Biochemist: What surface of the target does this nanobody cover?

Structural biologist: Mainly a helix near the C-terminus, together with a neighbouring patch of strands, a short helical stretch and an arginine-bearing loop. The target is a twin-arginine translocation pathway signal protein from Qipengyuania flava. All the structures and binding effects we discuss are computed, not measured.

Biochemist: The target sequence is: MPTLAETAEFKVMPLGPELVEVDYAAYMSSIDHLQATFTRSTRWPHADITAADAMQDMVNEEARFAKRESFAFAVLTSDGSRERGCIYVYPSSVEGYDAVVTLWVTKAEYDAGFDAQLYEWTQQWLAAEWPFESVAYPGRAIEWARWDARVALSHEAGTASQ

The starting nanobody, numbered sequentially rather than by an antibody scheme, is: QVQLVESGGGLVQAGGSLRLSCAASGYIDDDFIGGWFRQAPGKEREGVAAMYSGSGVALYADSVKGRFTISRDKGKNTVYLQMDSLKPEDTATYYCAAFEVDGTHVTLAQWGQGTQVTVSS

Modelled complex:
């Protein structure tokens, strides 16, 4: 699995505690945008997220990355000073796909056209550097509502006792 | 906390119809997915139908396509499963489920208690 990628315009590296401030600033700048286009939910991001919440999320992302359970990346400016967005790569629970890739950019970066650029780059990066053959891009190639219904329908009974 | 209560199960002859209801007591918003699952004796629980609360997009297991329809009444906070052209192999305990959508995750929020459907030949 790749752990760093660079272009002339941005740098991609794993999310972790050292990036908590730039990550927090990025999503807190884009609450309405991300709720509408990425999470489709008011549960994240929201105005009441605390510094402790943000740090816990970074610790969790780092732990999942280390266990190879899921891979979250920051997309930073080339000098690393600001986060432009995130890319998430994880195994698919939906038949027909090896992996799922989701991504977001800040509202400002979206308005500047970076979302389309990052999506195209991410597809090339997945094809070149990752071992997956069939990759789903929900919210891009597949509508969110249809994807989410597939995930729900695929739910296994053994995970539901709680 | 969401609680789900199924109703509408029963005994019916092959070729008949039933309508299952799943009433939610608690808050359900547009970022939930309602689902129906079933479990026959000695078999694993399987997904039957799912529908996104907001858009109404619905998907079905291949074994029930064209015979079953999932729908929602937002005013009554209720999800339905219309089951037509029932077959003996549809005999099972039917469970409704609610799933929360939170970013890239679709997480089970609650199961219903189950309602028995028995289709006689």
């Amino acid at each position: 699995m790749p752990t760093l990628a660079e272009t002339a315009e941005f740098k991609v590296m794993p999310l972790g505690p050292e990036l908590v401030e730039v990550d927090y600033a990025a999503y807190m700048s884009s609450i309405d945008h991300l709720q509408a286009t990425f999470t489709r939910s008011t549960r994240w991001p929201h105005a009441d997220i605390t510094a402790a919440d943000a740090m816990q999320d970074m610790v969790n992302e780092e732990a999942r990355f280390a266990k190879r359970e899921s891979f979250a990346f920051a997309v930073l400016t080339s000098d690393g000073s600001r986060e432009r967005g995130c890319i998430y790569v994880y195994p698919s629970s939906v038949e027909g796909y090896d992996a799922v890739v989701t991504l977001w950019v800040t509202k400002a970066e979206y308005d500047a056209g970076f979302d389309a650029q990052l999506y195209e780059w991410t597809q090339q990066w997945l094809a070149a550097e990752w071992p997956f053959e069939s990759v789903a891009y929900p919210g891009r190639a597949i509508e969110w509502a249809r994807w989410d219904a597939r995930v729900a329908l695929s739910h296994e009974a053994g995970t539901a006792s709680q | 906390q969401v609680q789900l209560v199924e109703s509408g199960g029963g005994l019916v002859q092959a070729g008949g119809s039933l309508r299952l209801s799943c009433a939610a007591s608690g808050y359900i918003d547009d970022d939930f997915i309602g689902g129906w699952f079933r479990q026959a004796p000695g078999k694993e629980r399987e997904g039957v139908a799912a529908m996104y609360s907001g858009s109404g997009v619905a998907l079905y297991a291949d074994s029930v396509k064209g015979r079953f329809t999932i729908s929602r009444d937002k005013g009554k906070n209720t999800v339905y499963l219309q089951m037509d052209s029932l077959k003996p192999e549809d005999t099972a305990t039917y469970y409704c489920a609610a799933f929360e959508v939170d970013g890239t995750h679709v997480t089970l929020a609650q199961w219903g208690q189950g309602t028995q459907v028995t289709v006689s030949s």

In the first step, what does D31Y/I33K in CDR1 do?

Structural biologist: It ranks worse than the start. Tyr31 lies against target Arg40 and Ser41, which Asp31 only grazed, but Lys33 keeps target Asp148 while losing the isoleucine's contact with Ala152. In CDR3, Gly103 loses its backbone hydrogen bond to target Thr39. Lysine beside an aspartate looks attractive, yet no salt bridge appears.

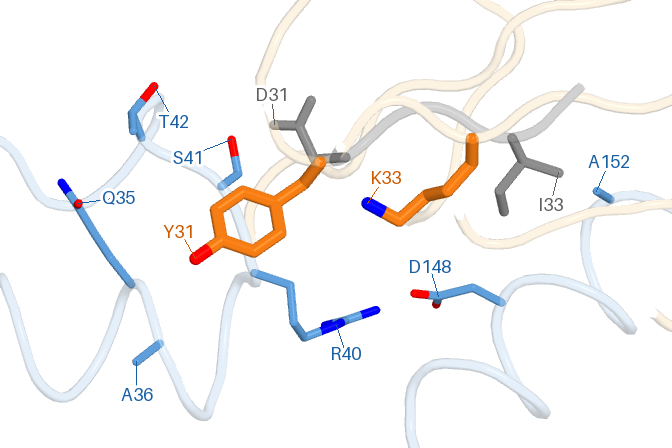
D31Y/I33K near target Arg40, Ser41, Asp148 and Ala152, with old side chains gray, new ones orange and target residues blue. Each close-up shows one of several predicted models, with close polar atoms joined by dashes; the text counts only contacts that most of the models share.

Biochemist: Back on the starting design, what about D31G/A50D/G103D, one change in each CDR?

Structural biologist: That also ranks worse, with no dependable binding pose. Binder Ala50 rested on target Leu153, and the Gly103 backbone bonded to target Thr39 and Arg40. Burying carboxylates at such close contacts could be costly, though no single change can be blamed.

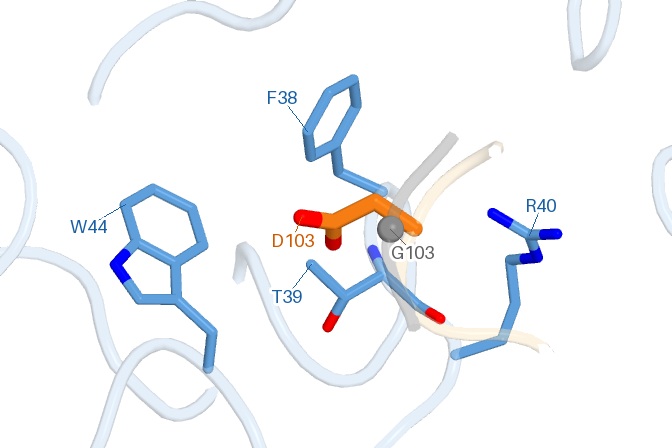
G103D near target Phe38, Thr39, Arg40 and Trp44, with the variant laid onto the earlier design's pose.

Biochemist: And L59W/D102E/L108V, in CDR2 and CDR3?

Structural biologist: It is expected to be a weaker binder, so the start stays. Leu59 lay against target Ala149 and Arg150, Asp102 against Arg43, and Leu108 against His155. Tryptophan may be too bulky beside the helix, but the variant's placement is too uncertain to tell.

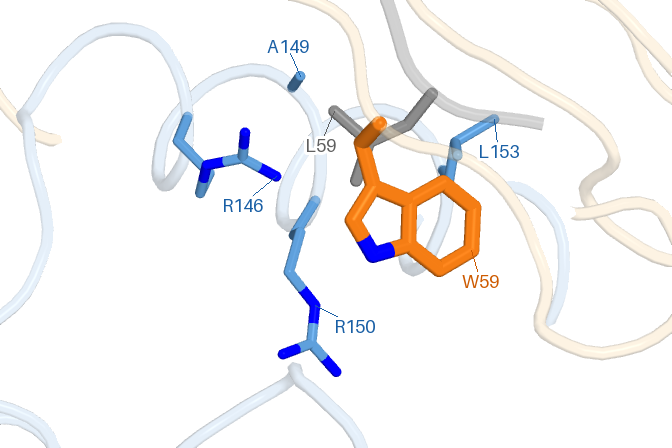
L59W with target Arg146, Ala149, Arg150 and Leu153.

Biochemist: What happens with T104G alone, in CDR3?

Structural biologist: It ranks better and becomes the best design so far. Thr104 sat against target Phe38, Tyr90 and Thr102. Glycine gives that up and takes over from Gly103 the backbone hydrogen bond to target Thr39, while binder Asp102 gains a salt bridge to target Arg43. Removing the branched side chain probably lets the loop settle more comfortably.

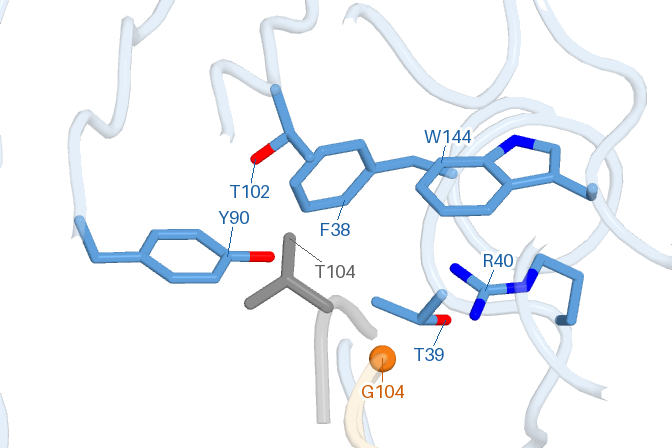
T104G with target Phe38, Thr39, Tyr90 and Thr102.

Biochemist: Keeping Gly104, how does I33V in CDR1 fare?

Structural biologist: It ranks worse. The smaller valine retains target Asp148 and Ala152 and even adds Ala149, so the local contacts don't explain it. Further off, binder Gly104 trades its bond to target Thr39 for one to Tyr90, which may matter in this version of CDR3.

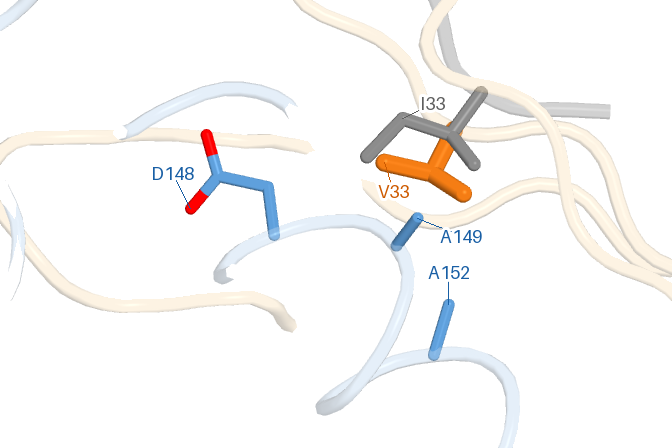
I33V beside target Asp148, Ala149 and Ala152.

Biochemist: What about G103F/H105V/T107K, all in CDR3?

Structural biologist: This ranks worse than T104G alone. Gly103 had a backbone bond to target Ser41, whereas Phe103 leans on Trp44. Val105 skims target Tyr90, where histidine had no regular partner, and Lys107 loses the threonine's faint contact with target Ser161. The Gly104 bond moves from target Thr39 to Arg40. These trades don't reveal which change is responsible.

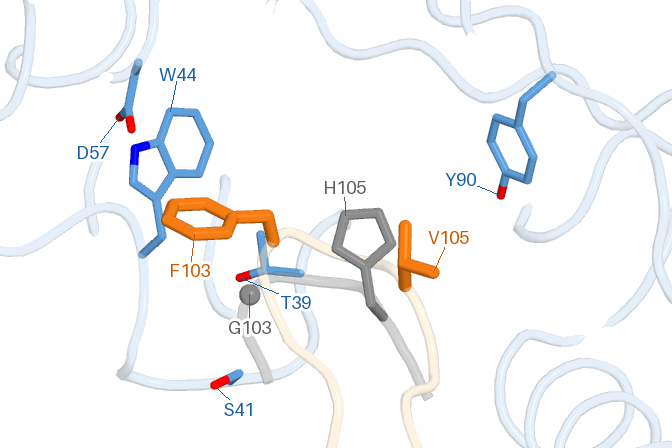
G103F/H105V with target Ser41, Trp44 and Tyr90.

Biochemist: And L108H, toward the end of CDR3?

Structural biologist: It ranks far worse, and no reliable complex emerges. Leu108 only brushed target His155 and Thr159, too little to explain so large a drop. Perhaps this version of the loop needs leucine to hold its shape.

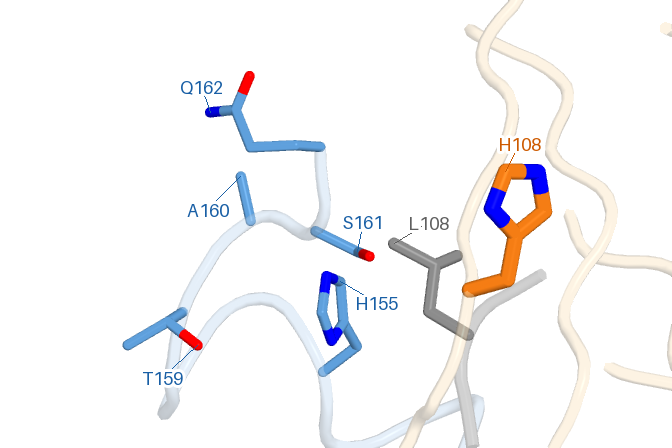
L108H near target His155, Thr159 and Ala160.

Biochemist: How does V57I/F99D/L108Y compare with the T104G design?

Structural biologist: It is expected to be a far weaker binder, again without a trustworthy pose. Val57 in CDR2 touched target Ala145 and Arg146, Phe99 in CDR3 covered Ala152 and His155, and Leu108 was peripheral. Replacing a ring with a charge against that helix is a plausible cause, but the other changes may contribute.

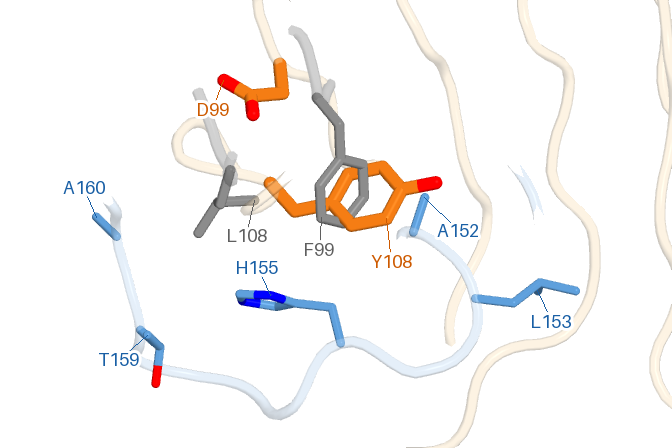
F99D/L108Y near target Ala152, His155 and Thr159, with the variant laid onto the earlier design's pose.

Biochemist: What does Y52S/H105V/T107K do?

Structural biologist: It ranks better, and all three changes carry forward. In CDR2, Tyr52 touched target Ala145 and Asp148, while serine keeps only Ala145. Val105 again skims target Tyr90, and Lys107 has no lasting partner. Binder Leu108 and Trp111 now settle against target His155, and the Gly104 bond shifts to Arg40. Since H105V/T107K ranked worse alongside G103F, the difference may lie in shrinking residue 52, keeping Gly103, or both.

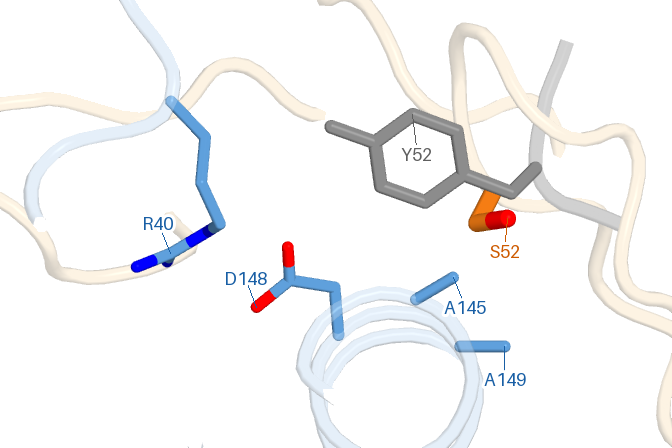
Y52S with target Arg40, Ala145 and Asp148.

Biochemist: On that design, what about S55W in CDR2?

Structural biologist: It ranks about the same and isn't kept. Ser55 hardly reached target Ala145, and tryptophan finds no consistent contact. A large ring presumably adds little without a surface to cover.

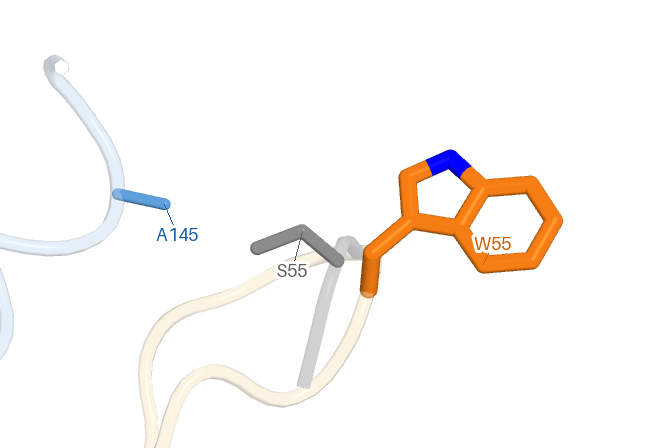
S55W near target Ala145.

Biochemist: And D29L/D102E/G103F, across CDR1 and CDR3?

Structural biologist: The ranking is essentially unchanged, so the best design so far stands. Leu29 gives up the aspartate's salt bridge to target Arg43, and Glu102, like Asp102, only grazes that arginine. Phe103 reaches target Trp44 and Asp57, where glycine just brushed Thr39. A gain and a loss may be cancelling.

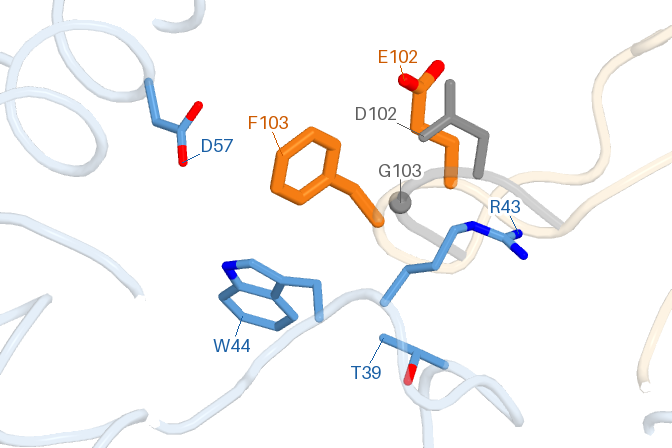
D102E/G103F with target Thr39, Arg43, Trp44 and Asp57.

Biochemist: What if the combination is I33V/D102E/G103F?

Structural biologist: That is expected to be a stronger binder, and it becomes the best design so far. Phe103 now nestles among target Phe38, Thr39, Trp44, Tyr88 and Tyr90, a largely aromatic pocket suited to its ring, and its backbone bonds to target Thr102. Binder Glu102 and Asp31 form salt bridges with target Arg43. Val33 touches target Ala152 as well as the Asp148 that isoleucine reached. Each change appeared earlier without improving the ranking, so the benefit seems to depend on the combination and its background.

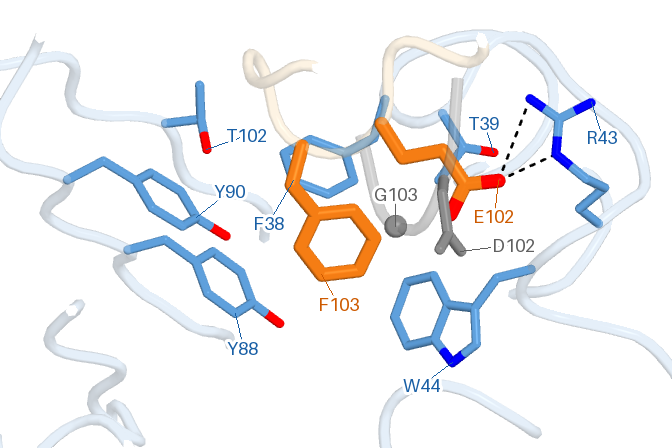
D102E/G103F with target Phe38, Arg43, Trp44, Tyr88 and Tyr90, with the old binder laid onto the new pose.

Biochemist: From there, how does I28T/L108H do?

Structural biologist: It ranks better, and both changes stay. Neither position, in CDR1 or CDR3, holds a contact with the target before or after, although binder Asp31 gains a backbone hydrogen bond to target Arg43. Polar residues may simply suit these sites. L108H alone ranked far worse earlier, when Leu108 still brushed the target, so either the remodelled loop or Thr28 may make histidine acceptable.

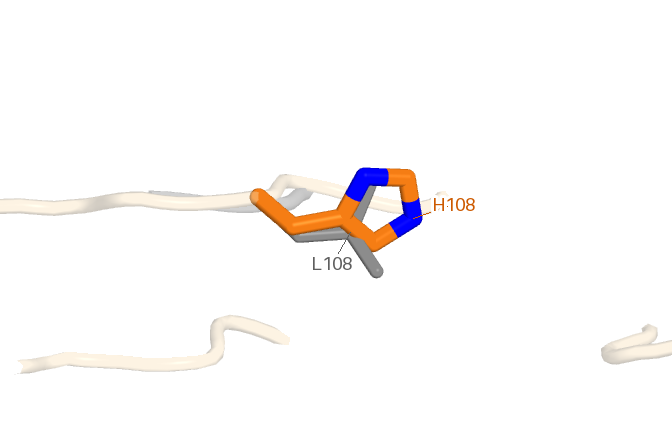
L108H, with no target residue close enough to be drawn.

Biochemist: What about F103D/K107Q in CDR3?

Structural biologist: It ranks far worse, with no credible docking arrangement. Glutamine would remove the positive charge that Lys107 holds near target Arg64, but aspartate replaces the ring in the aromatic pocket with a small, charged group. That is the likelier culprit, and the earlier variant with Asp103 also ranked worse, though neither step isolates it.

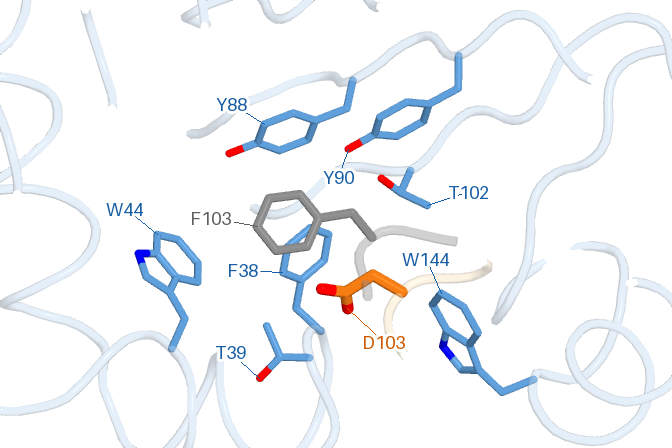
F103D with target Phe38, Trp44, Tyr88 and Tyr90.

Biochemist: And V106F alone, in the same loop?

Structural biologist: A far weaker binder is expected. Val106 fitted against target Val151 and His155, whereas phenylalanine lies further along, on Glu156, Ala157 and Ala160. Binder Phe99 loses target His155, and framework Phe37 loses target Leu153. The ring seems too large for the valine's niche and appears to disturb the fit along the helix.

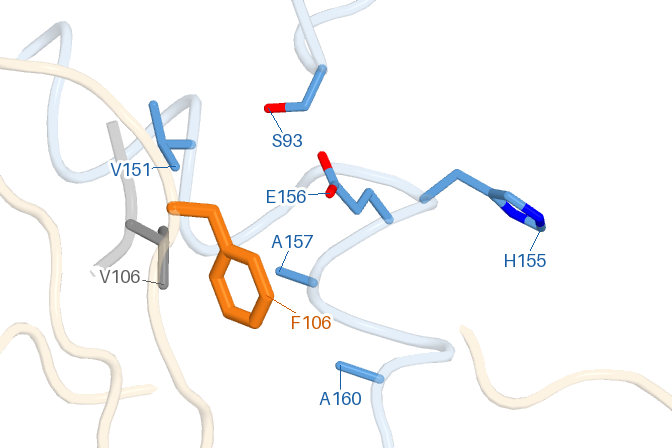
V106F with target Val151, His155, Glu156, Ala157 and Ala160.

Biochemist: With Val106 restored, what does L59F/E100D/K107W give?

Structural biologist: It ranks far worse and is dropped. In CDR2, Phe59 adds target Leu153 to the leucine's Ala149 and Arg150. In CDR3, Trp107 lies on target Arg64 and Tyr90, removing the like-charge pairing. Asp100 keeps the salt bridge to target Arg43 but loses the longer glutamate's packing against it. That shortening or the added bulk could matter, but the contacts don't account for the size of the drop.

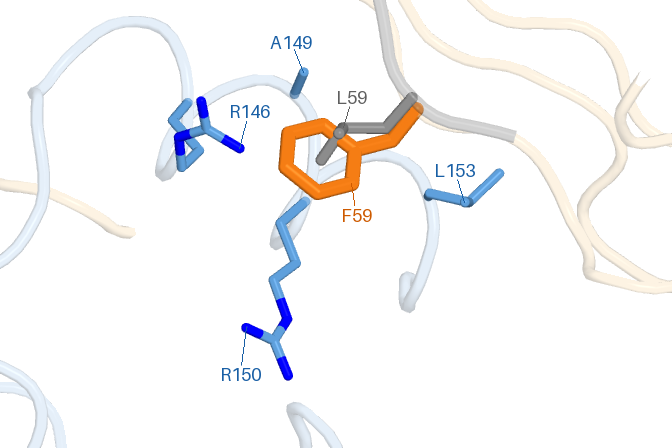
L59F with target Arg146, Ala149, Arg150 and Leu153.

Biochemist: Which design is best overall?

Structural biologist: The one carrying I28T/I33V/Y52S/D102E/G103F/T104G/H105V/T107K/L108H. It ranks far better than the start, and its interface is predicted with confidence.

Its sequence is: QVQLVESGGGLVQAGGSLRLSCAASGYTDDDFVGGWFRQAPGKEREGVAAMSSGSGVALYADSVKGRFTISRDKGKNTVYLQMDSLKPEDTATYYCAAFEVEFGVVKHAQWGQGTQVTVSS

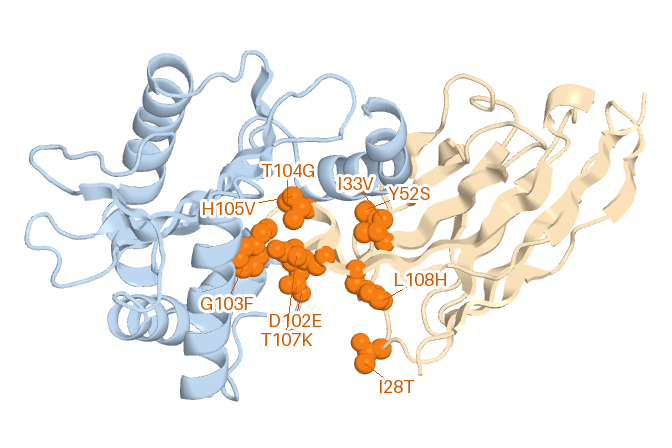
The whole final complex, with the target pale blue, the binder pale orange and side chains that differ from the start as orange spheres.

Biochemist: So what does this target want from a binder?

Structural biologist: The predictions favor an aromatic ring, binder Phe103, in the pocket lined by target Phe38, Trp44, Tyr88 and Tyr90, although it seats there only in some sequence contexts. Beside it they favor a flexible Gly104, whose backbone ends up bonded to target Trp147, with Val105 resting on Tyr90. Around target Arg43 they favor acidic residues, here binder Asp31, Glu100 and Glu102.

Along the target helix from Ala145 to Glu156, the preferred surface is mostly hydrophobic and closely fitted: binder Val33, Ala50, Ser52, Val57, Leu59, Val101 and Val106, with the rings of Phe37, Phe99 and Trp111. Framework Arg45 adds a salt bridge to target Glu156.

The predictions argue against a bulky ring at binder position 106 and, less directly, against aspartate at 50, 99 or 103. Extra bulk at 55 gains nothing, and the variants with rings at 59 rank worse. Overall they favor side chains sized to their sites, with the aromatic pocket filled and the packing along the helix preserved.